# Substitutions in a minibinder against a META domain-containing protein

The target is a META domain-containing protein from Paracoccaceae.

Target sequence: MTRYTLALVASLGLAACQPAGADAVPSEYLAIEWKLVSIDGQPFTANGKIDLSAPGRVAGQGPCNRFSGSYDGTLPDFRPGALAATRMACPDLSAESAMLTALGQMTRAEVTGPVTLLLTGPKGGSMEFVRPMN

Starting binder: GLFITVEGEYDEKEDGFYPAPMSAYDYDYDYDYDYPDIVLPYNNNPDKPVLTKDIRNMLKDLFGKEFVPTKRTEKIVNGKKVTVQEFRPQ

All structures and binding effects described here come from computational prediction, not from experiment.

## D28V

Does D28V raise, lower or preserve predicted binding relative to the starting binder, our first template?

Result: It roughly preserves it. In a binder loop, Asp28 only grazes target Arg87, while Val28 forms a backbone hydrogen bond with it as the binder repositions. The new bond brings no net advantage, and the template stays.

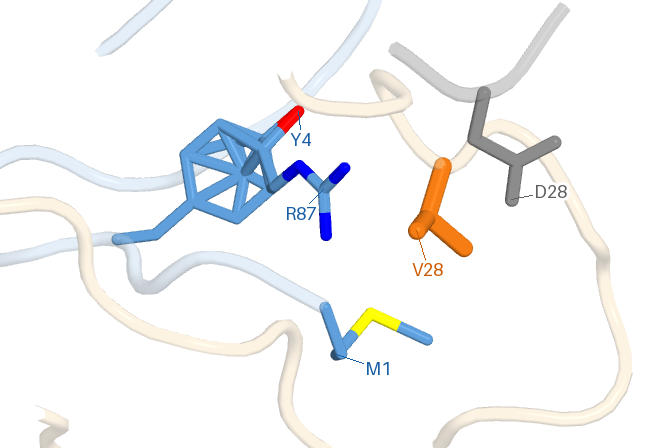
D28V with target Met1, Tyr4 and Arg87; close-ups show the old side chain gray, the new one orange and target residues blue. Here and below, any dashes link polar atoms that lie close in one sampled model; a bond that most other predictions lack is treated as absent in the text.

## F63L

Would F63L be a gain or a loss for predicted binding?

Result: A loss. Phe63, in the binder's helix, rests against target Thr86, but with leucine no reliable complex is predicted. The smaller side chain may fill that space less well.

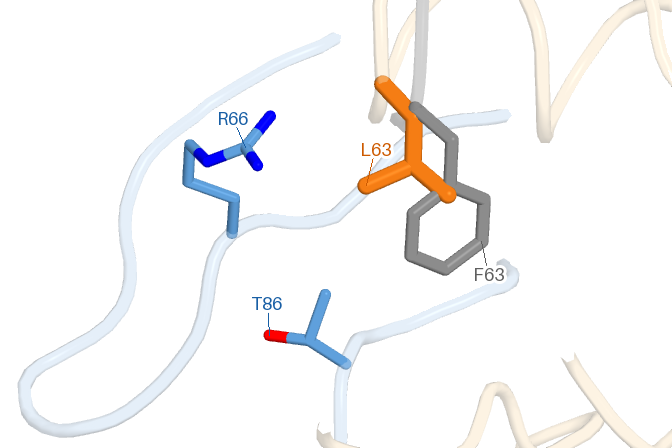
F63L with target Arg66 and Thr86.

## D28M/D61Q

Can D28M/D61Q be expected to benefit engagement of the target?

Result: No, it is detrimental. Met28 reaches target Leu93. In the helix, Gln61 trades aspartate's salt bridge to target Arg57 for a hydrogen bond and loses the hydrogen bond to target Ser68. Binder Asp26 also loses its backbone bond to target Arg87. Removing the charge pair is a plausible cause, though it is not isolated.

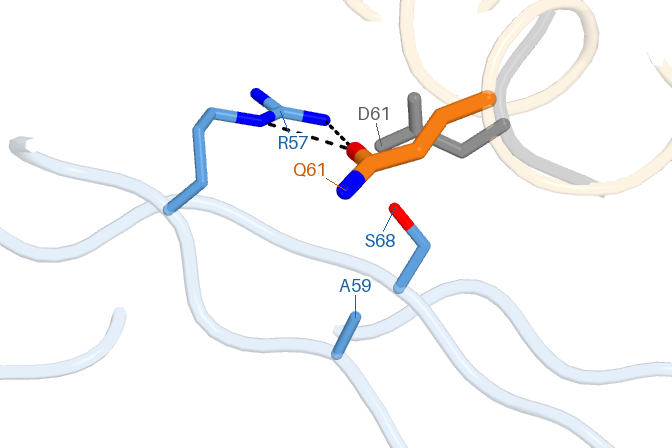
D61Q with target Arg57, Ala59 and Ser68.

## K48E/D54L

Does K48E/D54L weaken or strengthen the binder's modelled grip?

Result: Neither, the grip is essentially unchanged. Loop position 48 makes no lasting target contact with either charge, and helix position 54 goes from none to brushing target Ser70. Both appear peripheral, and the template stays despite a little extra packing elsewhere.

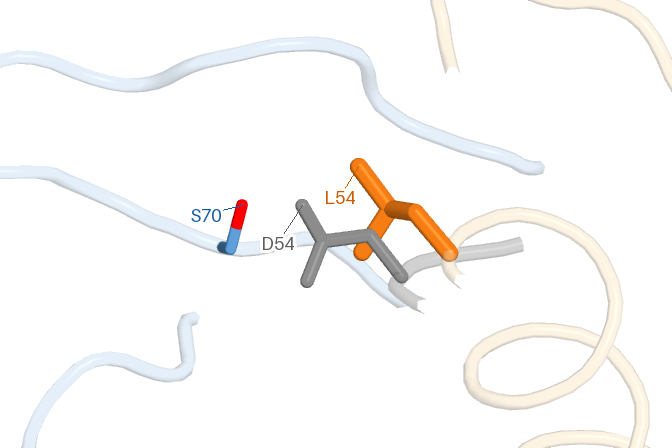
D54L with target Ser70.

## P41R/D54E

Is P41R/D54E predicted to be affinity-enhancing, affinity-reducing or neutral?

Result: Affinity-enhancing, and it becomes the template. Pro41, in the binder's second strand, hardly meets target Leu83. Arg41 forms a backbone hydrogen bond with it and lies against target Leu100. Proline lacks the amide hydrogen used in strand pairing, so replacing it plausibly extends the pairing with the target. Glu54 stays off the interface, like the aspartate before it, but the two substitutions are not tested separately.

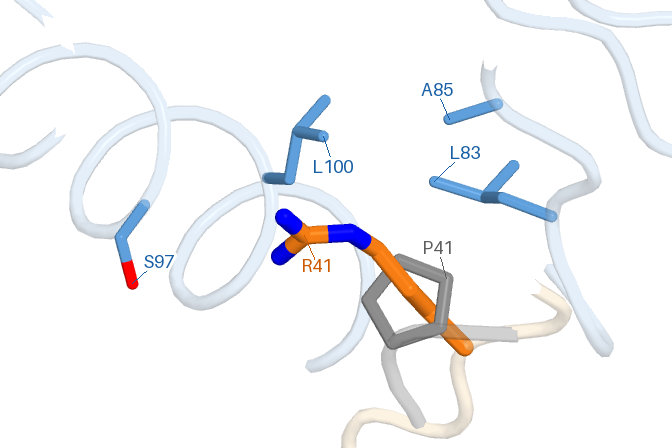
P41R with target Leu83, Ala85, Ser97 and Leu100.

## L40K/F63W

Does L40K/F63W raise, lower or preserve predicted binding?

Result: It lowers it sharply, leaving no dependable complex. In the template, strand residue Leu40 covers target Ala84, and Phe63 skims target Arg66 and Thr86. Lysine may put a charge against a nonpolar surface, and tryptophan may be too bulky; either could be responsible.

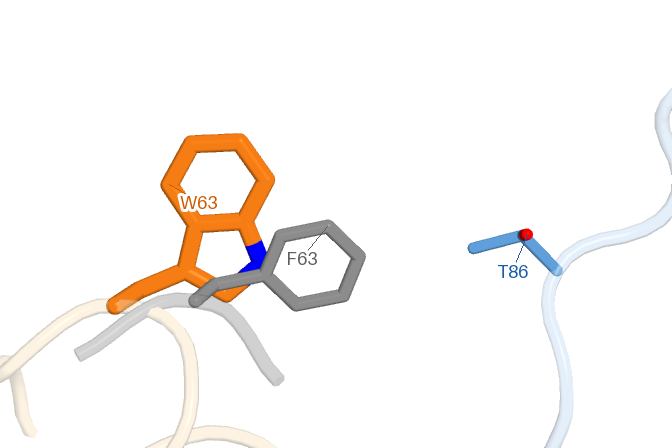
F63W, laid onto the template's pose, with target Thr86.

## M58L

Would M58L be a gain or a loss for modelled binding?

Result: A loss. At this helix position, methionine and leucine both contact target Ser68, Gly69 and Ala84, so the contacts do not explain the difference. Methionine's flexible, unbranched chain may fit these small residues better.

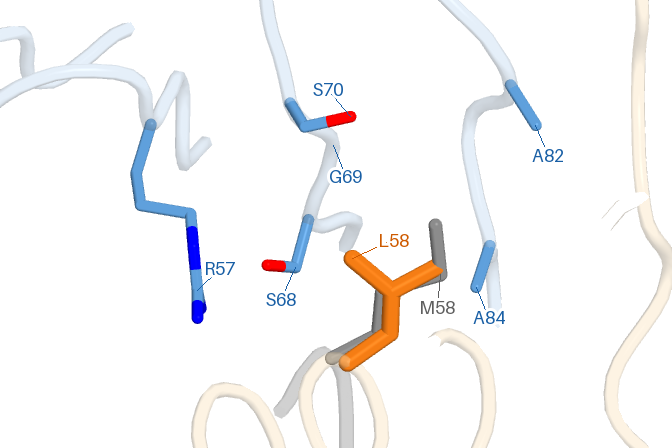
M58L with target Ser68, Gly69, Ala84 and their neighbours.

## D37I/N57S

Can D37I/N57S be regarded as beneficial for predicted engagement?

Result: No, it is detrimental. Loop residue Asp37 holds target Arg87 through a salt bridge and a backbone hydrogen bond, whereas Ile37 only skirts target residues 85–87. In the binder's helix, Ser57 loses asparagine's backbone hydrogen bond to target Arg57. Either loss could matter, as could reduced packing of binder Pro36 and Ile38 against target Thr86.

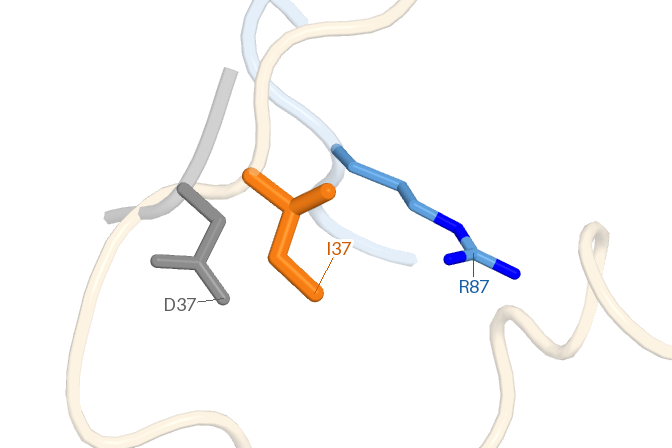
D37I with target Arg87.

## M58R

Is M58R expected to weaken or strengthen the binder's grip?

Result: It weakens it greatly, and no credible bound arrangement emerges. Arginine probably brings too much length and charge to methionine's place over target Ser68, Gly69 and Ala84. Since leucine also does worse, both shape and nonpolar character seem to count.

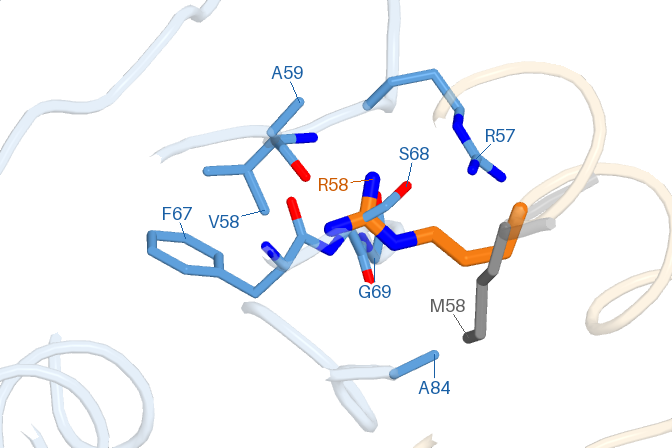
M58R, laid onto the template's pose, with target Arg57, Ser68, Gly69, Ala84 and nearby residues.

## D37S/L62F

How should the predicted effect of D37S/L62F on affinity be classified?

Result: Strongly affinity-reducing, with no trustworthy complex. Serine cannot keep Asp37's salt bridge to target Arg87. Helix residue Leu62 nestles among target Arg66, Phe67, Ser68 and Ala84, where a rigid ring may not fit. Their separate effects are unknown.

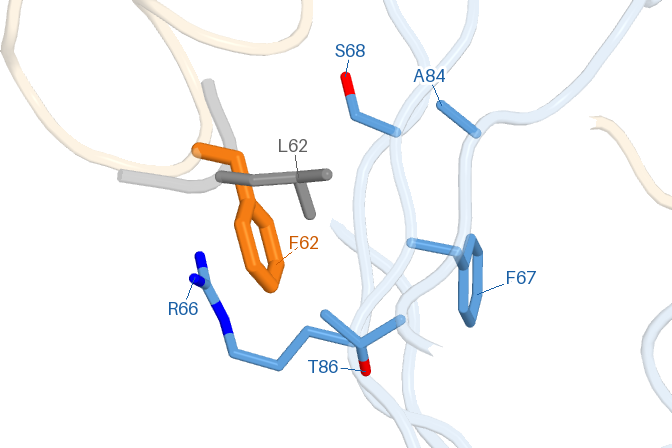
L62F, laid onto the template's pose, with target Arg66, Phe67, Ser68, Ala84 and Thr86.

## I38R

Does I38R raise, lower or preserve computed binding?

Result: It lowers it drastically. Ile38, just before the binder's pairing strand, lies across target Ala84, Ala85 and Thr86; with arginine, the binder cannot be placed reliably. This largely nonpolar patch probably offers nothing to compensate a buried charge.

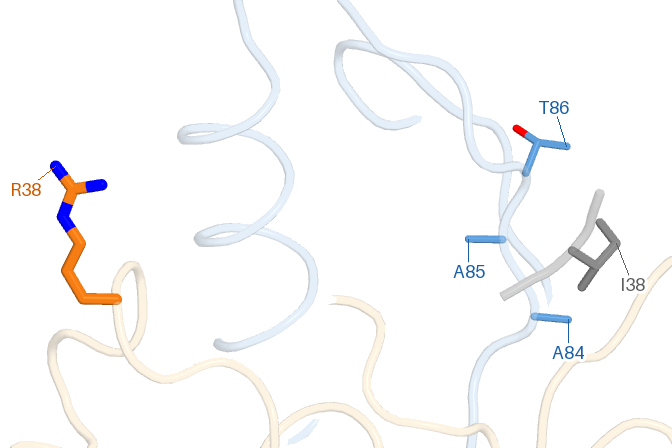
I38R, laid onto the template's pose, with target Ala84, Ala85 and Thr86.

## N43H/D61E

Would N43H/D61E be a gain or a loss for predicted binding?

Result: A loss. Loop residue Asn43 just reaches target Gly104, while His43 sits against both it and target Gly81. Glu61 keeps the salt bridge to target Arg57 and the hydrogen bond to target Ser68, but loses a backbone bond to target Arg66, and the binder moves. Aspartate's shorter reach may suit the site, though histidine could also be responsible.

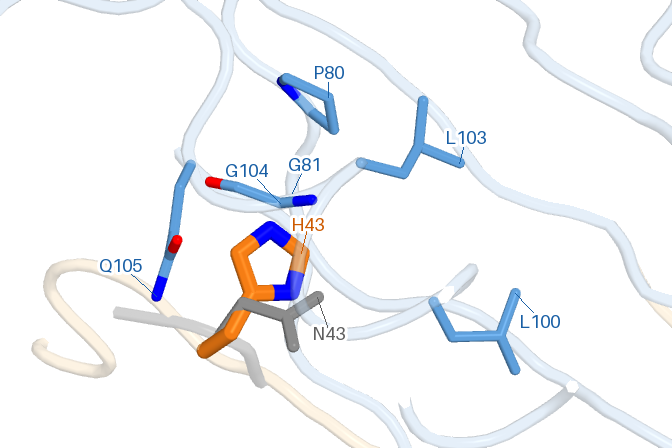
N43H, with the old binder laid onto the new pose, near target Pro80, Gly81 and Gly104.

## E7Q/R41E

Can E7Q/R41E be expected to benefit engagement?

Result: No, it is detrimental. Position 7, in the binder's first strand, grazes target Arg87 either way. Glu41 keeps the backbone bond to target Leu83 but loses contact with target Leu100. Arginine's long side chain may therefore contribute beyond strand pairing, although E7Q also removes a negative charge near target Arg87.

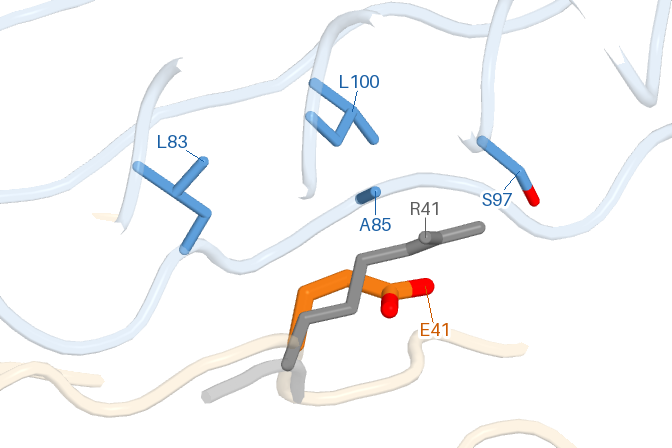
R41E with target Leu83, Ala85, Ser97 and Leu100.

## Y27N/L40M

Does Y27N/L40M weaken or strengthen the predicted grip?

Result: It weakens it. Loop residue Tyr27 leans on target Arg87 and Ala89, whereas Asn27 has no persistent contact. Met40 still meets target Ala84, as leucine does, and the binder settles differently. Losing the aromatic surface is a likely, but unseparated, contributor.

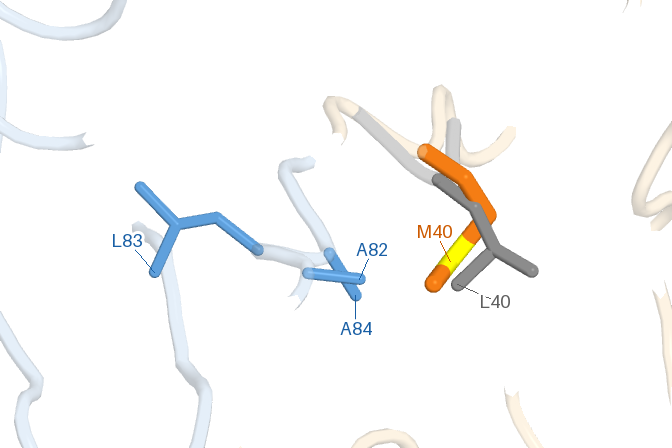
L40M with target Ala82, Leu83 and Ala84.

## Y29F/V39K

Is Y29F/V39K affinity-enhancing, affinity-reducing or neutral in the model?

Result: Affinity-reducing. Loop residue Phe29 gains contact with target Ala89 and Leu93, and Lys39 retains valine's backbone bond to target Ala85 and its contact with target Arg87. These contacts do not account for the decline. Lysine may be repelled by the arginine, or favor a strand less than valine does.

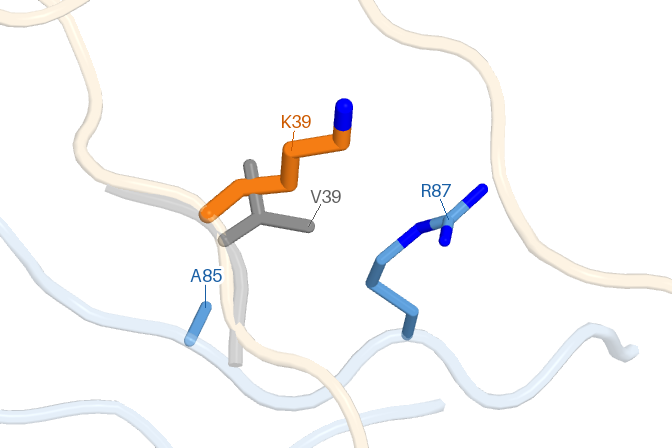
V39K with target Ala85 and Arg87.

## I38R/R41F

Does I38R/R41F raise, lower or preserve predicted binding?

Result: It lowers it severely. With no reliable complex, neither Ile38's contacts with target residues 84–86 nor Arg41's with target Leu83 and Leu100 have clear counterparts. I38R has this effect alone, so we learn only that Phe41 does not rescue it.

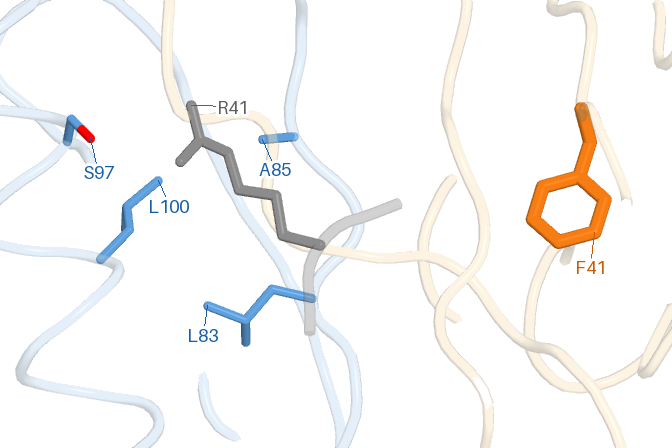
R41F, laid onto the template's pose, with target Leu83, Ala85, Ser97 and Leu100.

## N43P

Would N43P be a gain or a loss for modelled binding?

Result: A gain, and it joins the template. Asparagine's faint contact with target Gly104 gives way to proline resting on target Gly81, and binder Asp26 gains a salt bridge to target Arg87. His43 also reaches that glycine in a poorer design, so proline's stiffening of the loop may matter more than the contact itself.

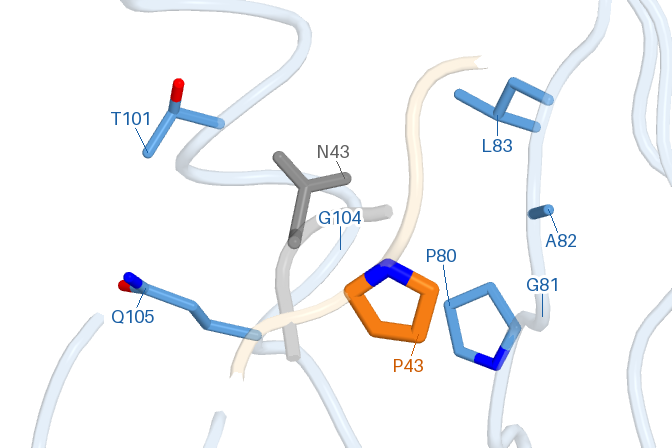
N43P with target Pro80, Gly81, Ala82, Gly104 and their neighbours.

## Y42G/N57D

Can Y42G/N57D be regarded as beneficial for predicted engagement?

Result: Yes, it is beneficial, and it becomes the template. Gly42 gives up most of tyrosine's loop contact with target Ala82. Binder Asp57 comes just within reach of target Arg57, which asparagine no longer steadily contacts in the preceding template. The binder reorients, losing some contacts around target residues 86–89, while its Pro19 meets target Ala82 and its Met22 meets target Leu83 and Leu100. Removing the ring may make room, and the acid may add attraction; neither is isolated.

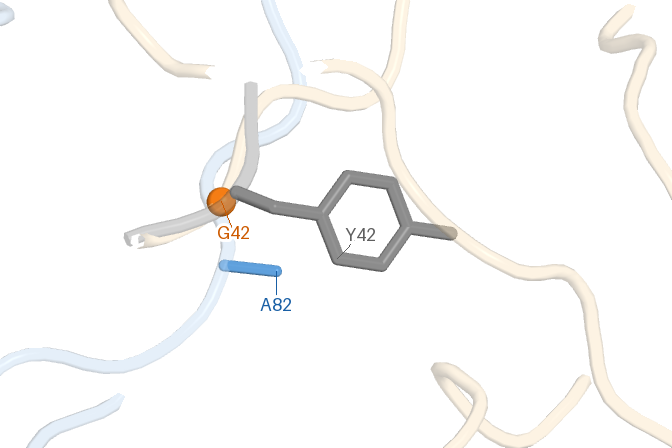
Y42G with target Ala82.

## L62E

Is L62E expected to weaken or strengthen the binder's grip?

Result: It weakens it greatly. Glu62 forms a salt bridge with target Arg57 and a hydrogen bond with target Ser68, but gives up leucine's backbone bond to target Arg66 and its packing across target residues 66–68 and Ala84. Binder Tyr25 also loses target Glu96 and Ser97. The new polar bonds apparently cannot replace a well-fitted hydrophobic side chain.

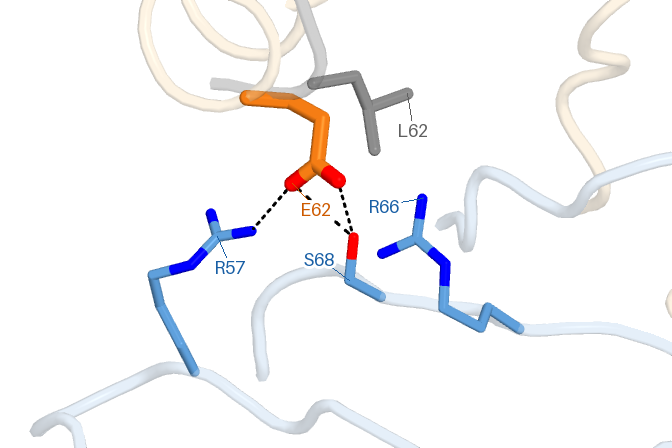
L62E, with the old binder laid onto the new pose, near target Arg57, Arg66 and Ser68.

## The final design

The best design carries P41R/Y42G/N43P/D54E/N57D. It is predicted to bind far better than the starting binder, with a confidently modelled interface.

Final binder: GLFITVEGEYDEKEDGFYPAPMSAYDYDYDYDYDYPDIVLRGPNNPDKPVLTKEIRDMLKDLFGKEFVPTKRTEKIVNGKKVTVQEFRPQ

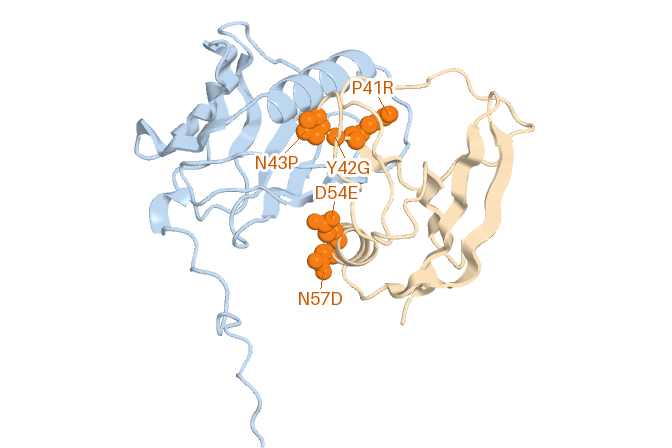
The final complex, with the target pale blue, the binder pale orange and side chains that differ from the start as orange spheres.

## What the target wants

The predictions favor a binder strand paired with target Leu83–Ala85 through the backbones of Val39 and Arg41, with nonpolar Ile38 and Leu40 covering target Ala84. Arginine is preferred to proline or glutamate at 41, and glycine and proline suit the following loop, although only Pro43 is tested alone.

On the binder's helix, they favor flexible Met58, aliphatic Leu62 and aromatic Phe63, with Asp61 facing target Arg57 and Ser68. Binder Met22, Tyr25 and Tyr27 cover the target helix from Leu93 to Gly104 in the final model. Binder Asp37 appears worth keeping, though it is not a main contact there.

The clearest thing to avoid is charge at binder positions 38, 58 and 62. Even conservative substitutions at 58 and 63 reduce predicted binding, and an added contact or salt bridge does not by itself make a better design.